The binder covered an exposed β-strand edge of a MATH domain-containing protein from Rotaria, along with the loops flanking it. In the starting model, the binder's second strand paired with that edge, and its helix lay across the neighbouring sheet face. All structures here were computed, and each outcome is a predicted shift in binding rather than a measurement.

Target sequence: MNQHKETTCPQMTVNFDAQSERQVSIFSPPFYSSPTGYKMCARLYLYGDGNARRTHMSLFFVLMRGLHDSLLQFPFTYKVTFCLFDQSGEQQHIIDSFRPDPKSNSFQKPRCYMNIASGIPKFVSLDKIQQQNNRYIKENTMFIKVMVDFVNLPKTILSYTVSLNPGLPTHCQQRLIQQEIERRVQMQSQKNSTNSVVTTSDNVLISNQLPFDNGNKMN

Starting binder, the first reference: EVPRLTIEDEDDDGTVELLGAVSFRKDGRTIRNFKVRLSDDDDDDDEDLTPEERAARRERIAERFARFAKESAGLSPDDDGIEVEPVPRR

## Round 1: T30S/F34M

T30S/F34M left predicted binding essentially unchanged. In the binder's pairing strand, serine gave up threonine's contacts with target F31 and S33 but hydrogen-bonded to the Y32 backbone. Methionine kept target S28, exchanging the ring's contacts with P29, F31 and V146 for A42 and I144. Both positions retained their backbone pairing, which may explain the tolerance.

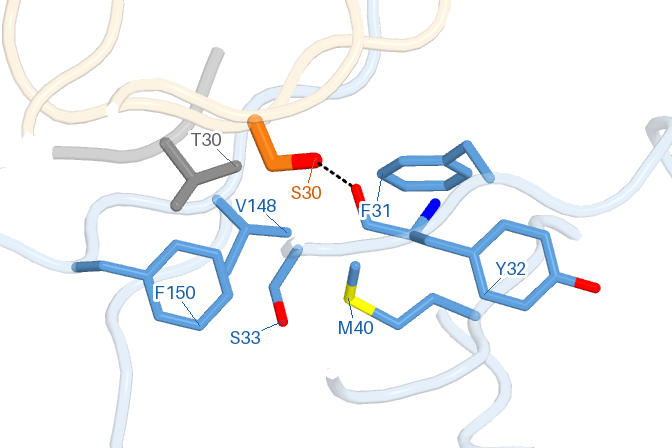
T30S near target F31, Y32 and S33, with the old side chain gray, the new one orange and target residues blue. In every panel, a dashed line is a polar contact in that particular model; a bond that most other predictions lack is treated as absent in the text.

## Round 2: R32Q

R32Q was predicted to be neutral. Like arginine, glutamine lay against target F31 and paired with the V146 backbone, so this strand position did not appear to need a positive charge.

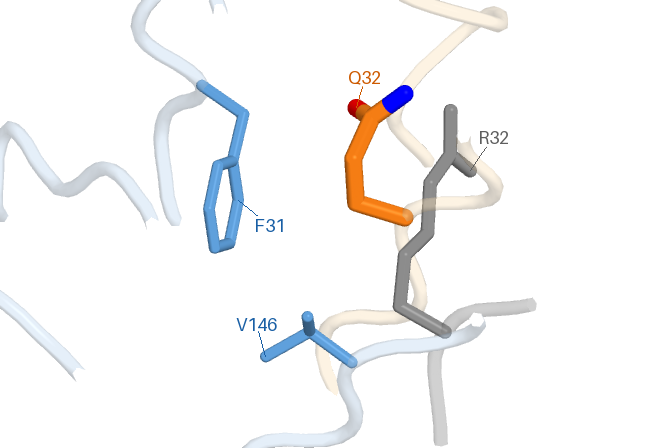
R32Q with target F31 and V146.

## Round 3: V36Y/S72D

Predicted affinity fell sharply with V36Y/S72D, and the binder could not be placed reliably. Its strand residue V36 had nestled against target M142 and I144, while S72, on the helix, had touched K145. Tyrosine may have been too bulky, though the aspartate's contribution could not be separated.

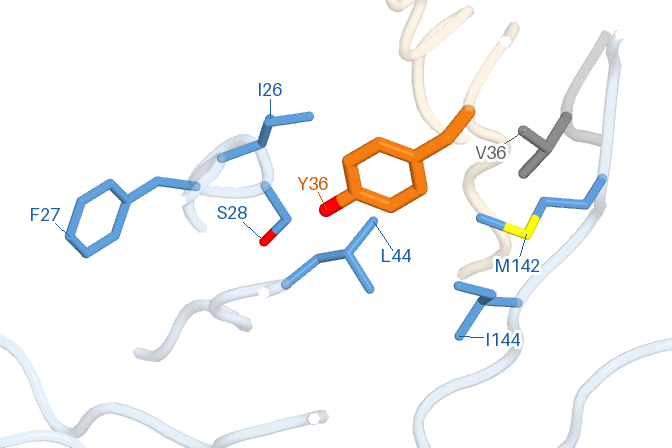
V36Y with target I26, M142 and I144.

## Round 4: D43N/F68P/E85P

D43N/F68P/E85P was predicted to be strongly deleterious, yielding no trustworthy complex. Binder D43 had only grazed target N140, and E85 had no consistent partner, but F68 had covered target F85, F143, I144 and K145. Proline would remove that aromatic cover and disturb the helix, although the other proline could also have damaged the third strand.

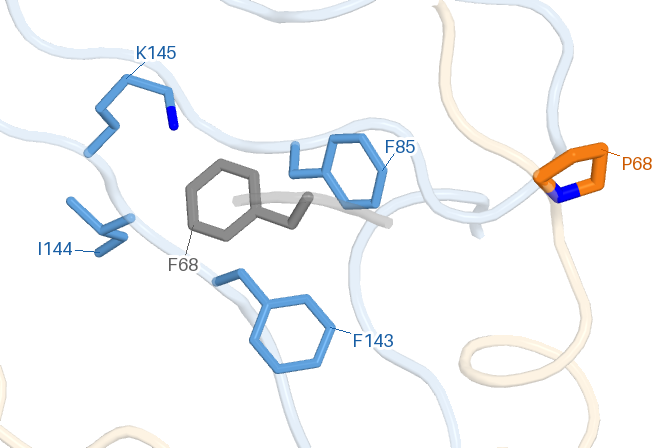
F68P laid onto the earlier pose, with target F85, F143 and K145.

## Round 5: I31E

With I31E, predicted affinity stayed about level. Glutamate preserved this strand position's contacts with target K145 and M147 and added a salt bridge to K145. The charge pair perhaps only repaid the cost of partly burying a carboxylate. The starting design remained the reference.

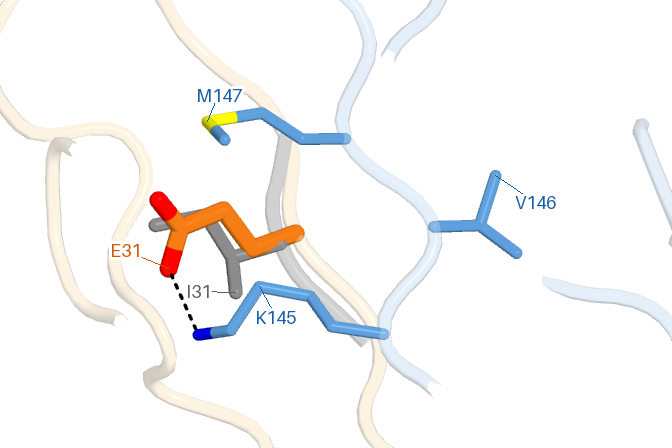
I31E with target K145 and M147.

## Round 6: G28T/R29L/L38M

G28T/R29L/L38M badly underperformed in silico, with no dependable binding mode. These replacements struck both ends of the pairing strand. Binder G28 had hydrogen-bonded to the target F150 backbone, R29 had lain along M147 and D149, and L38 had contacted L46, I137 and N140. Losing glycine's flexibility or either side chain's fit could have loosened the pairing.

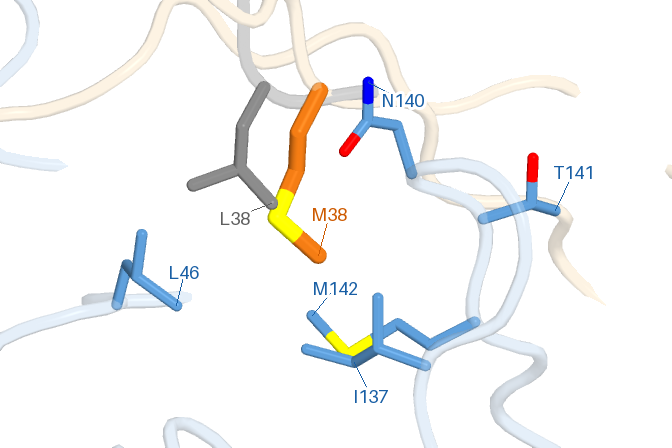
L38M with target L46, I137 and N140.

## Round 7: G20I/N33W/F34W

Predicted binding was greatly reduced by G20I/N33W/F34W, and the docking became uncertain. Binder G20, in the first strand, had brushed target P35 and L158; N33 had hydrogen-bonded to K145; and F34 had sat among S28, P29, F31 and V146. Each side chain grew, so crowding was plausible, though its source was unresolved.

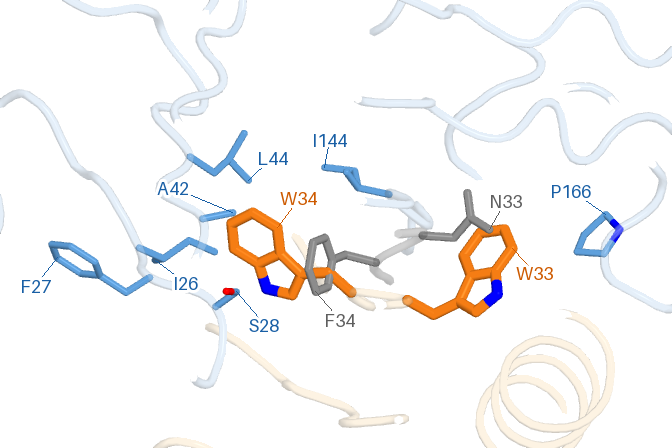
F34W and N33W with target I26, S28, A42 and I144.

## Round 8: K35A

K35A was predicted to bind more tightly and became the reference. Lysine had stretched from the pairing strand over target T141 and F143, whereas alanine touched only F143, and the binder adopted a different pose. Removing a long, charged side chain may have let it settle better against this largely nonpolar patch.

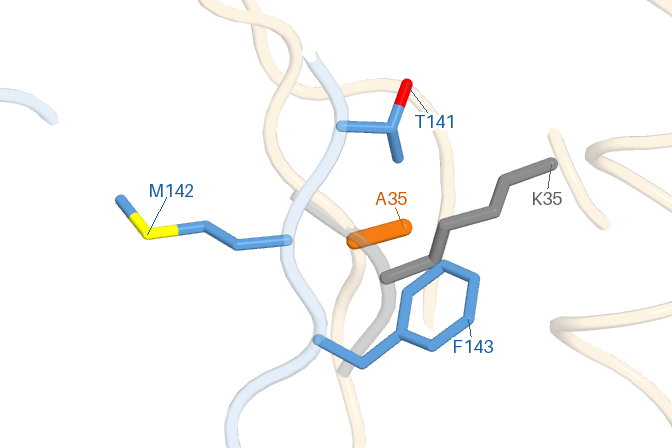
K35A with target T141, M142 and F143.

## Round 9: T6K/E8N/R64Y

T6K/E8N/R64Y caused a large decrease in predicted affinity. Binder loop positions 6 and 8 had no lasting target contact before or after. On the helix, R64 had formed a salt bridge with target E139 and hydrogen bonds to Q87 and the K138 backbone; tyrosine retained only the contact with F143. Losing that polar network was the likeliest cause, though it was not tested alone.

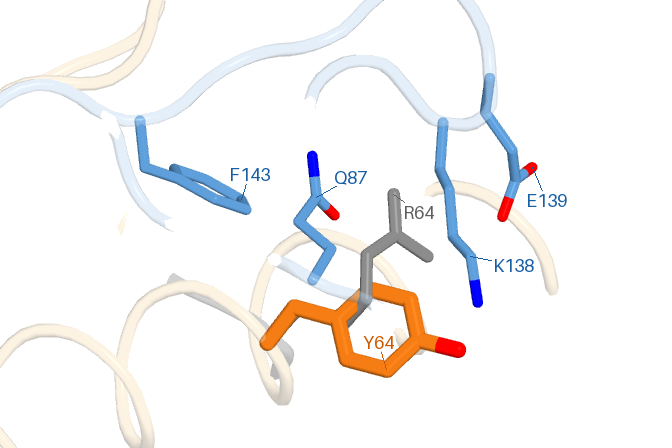
R64Y with target Q87, K138, E139 and F143.

## Round 10: I31M

I31M was predicted to bind much more weakly. Methionine touched target K145 and M147 just as isoleucine had, and the binder moved somewhat. The contacts did not explain the loss, and a simple need for β-branching would not fit the earlier tolerance of glutamate.

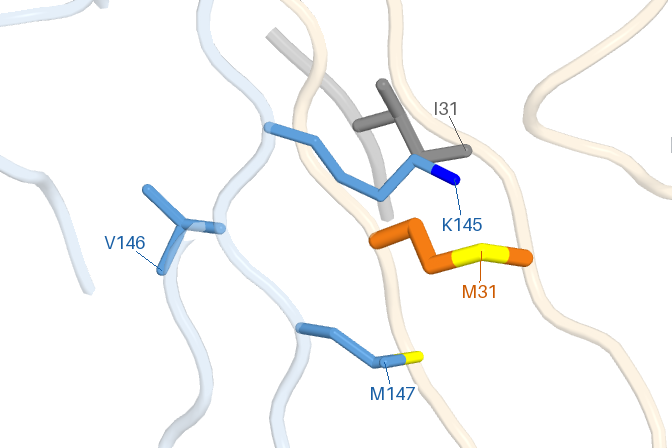
I31M with target K145 and M147.

## Round 11: I7V/I61H/E85R

The I7V/I61H/E85R variant fell far below the reference in silico and had no reliable placement. Of these binder residues, only I61, on the helix, had consistently touched the target, at E139 and T141. A polar ring may have fitted poorly there, but the loop and third-strand replacements could have affected the fold.

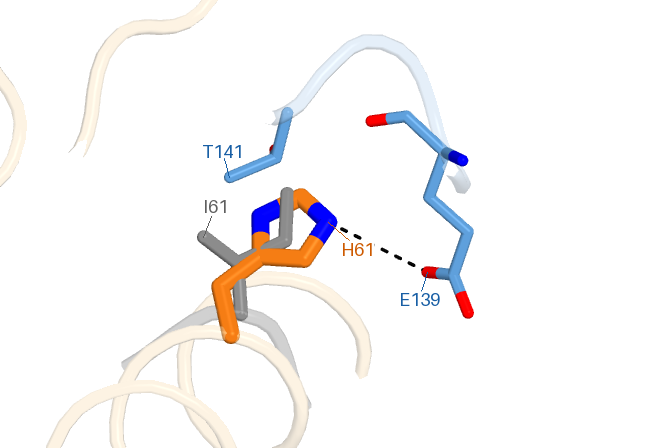
I61H with target E139 and T141.

## Round 12: R32Q/F34M

Predicted binding improved with R32Q/F34M, which joined K35A in the reference. Glutamine stayed against target F31, kept a hydrogen bond to the P29 backbone, and traded one to P30 for one to S28. Methionine retained S28 and I144 but lost A42. As the binder adjusted, its V16, T30 and L38 reached target L44, M40 and M142, respectively. Both replacements had appeared in neutral rounds, so the benefit may have depended on their combination or on the pose adopted after K35A.

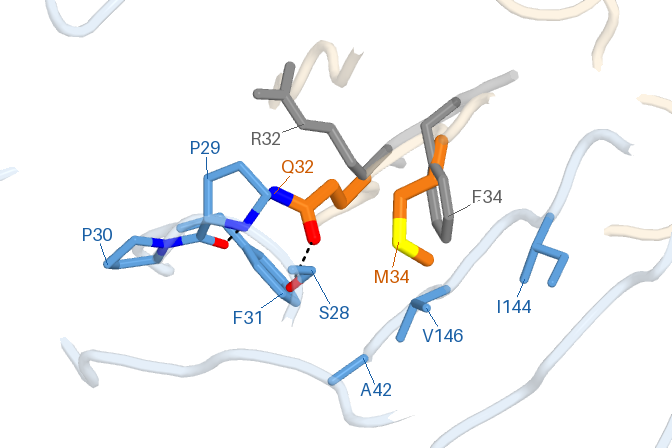
R32Q and F34M with target S28, P29, F31 and I144.

## Round 13: T30K/F68L

T30K/F68L was predicted to be severely deleterious, leaving the complex ill defined. Binder T30 had fitted against target F31, S33 and M40, and F68 against F85, F143 and K145. Lysine would bring a long, charged chain into a confined site, while leucine would offer less surface than the ring. Either could have been responsible.

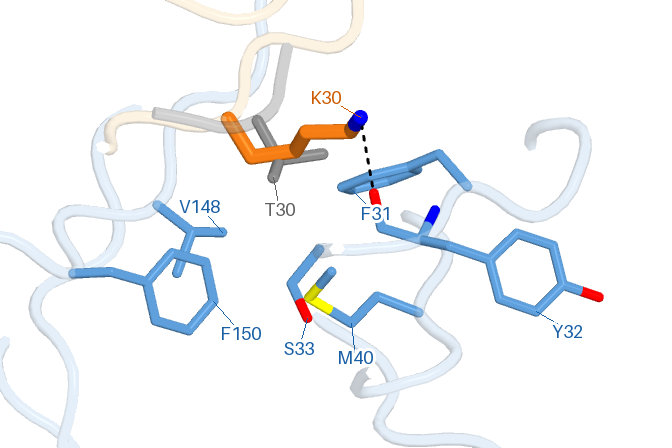
T30K with target F31, S33 and M40.

## Round 14: T30S/N33L/E63A

T30S/N33L/E63A outperformed the reference in silico and replaced it. Serine kept target F31, lost S33 and M40, and again hydrogen-bonded to the Y32 backbone. Leucine exchanged asparagine's hydrogen bond to target K145 for packing against F85 and K145, plausibly extending the hydrophobic cover beside binder F68. Position 63, on the helix, had no persistent target contact either way. No replacement could be credited individually.

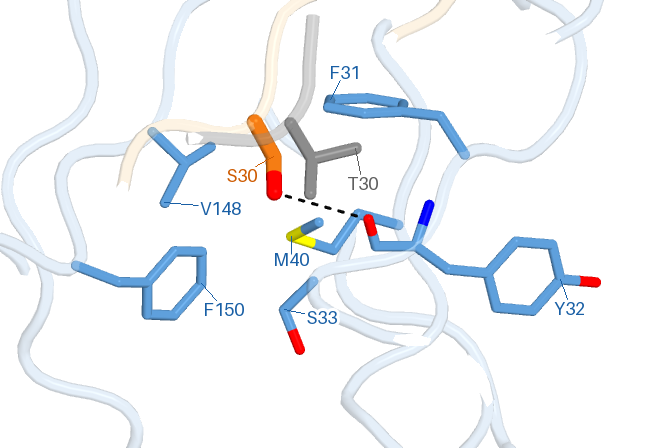
T30S, with the old binder laid onto the new pose, near target F31, Y32 and S33.

## Round 15: S30F/R60H/R64V

Predicted affinity decreased with S30F/R60H/R64V. Phenylalanine touched target F31 and F150 but could not keep serine's hydrogen bond to Y32. On the helix, both arginines' salt bridges to target E139 disappeared, as did the hydrogen bond to Q87; histidine only skimmed E139, and valine retained just F143. The added nonpolar contacts apparently did not compensate.

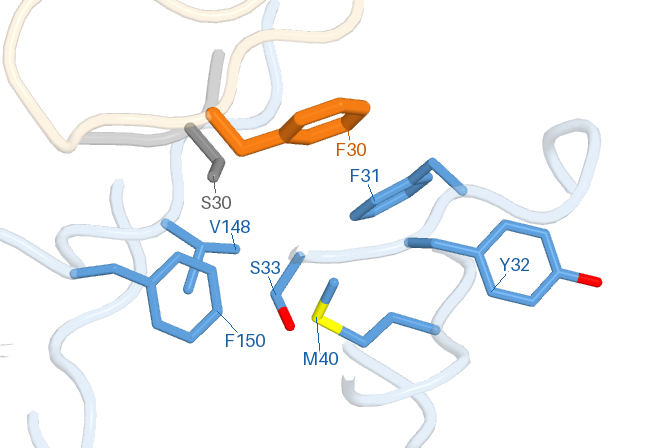
S30F with target F31, Y32 and F150.

## What the predictions favor

The best design came from round 14 and carried T30S/R32Q/N33L/M34 in the pairing strand, the methionine arising from F34M, together with K35A and E63A. Its interface was modelled with confidence, and it was predicted to bind far more tightly than the start.

Final binder: EVPRLTIEDEDDDGTVELLGAVSFRKDGRSIQLMAVRLSDDDDDDDEDLTPEERAARRERIAARFARFAKESAGLSPDDDGIEVEPVPRR

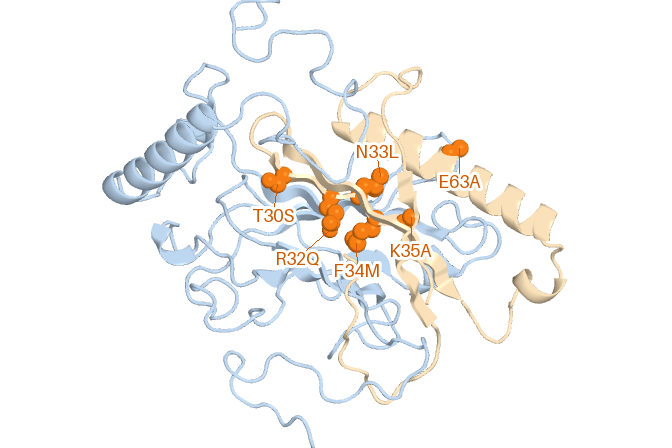
The final complex, with the target pale blue, the binder pale orange and side chains that differ from the start as orange spheres.

The predictions favored an intact binder strand, from G28 to L38, paired with the target backbone from F150 to N140. Along it, they favored a small hydroxyl at binder 30 near target Y32, glutamine at 32 near S28, leucine at 33 against F85 and K145, and methionine at 34 against I144. Alanine at 35, over target F143, was the only gain isolated to one replacement. Binder V36 and L38 supplied aliphatic contacts around target M142.

On the helix, the best design kept binder F68 against target F85 and F143, and R60 and R64 paired with target E139. Variants that removed these, or put much larger side chains at binder 30, 33, 34 or 36, fared worse in prediction, although always alongside other replacements. The clearest single substitution to avoid was methionine at binder 31, where isoleucine served well against target K145 and M147.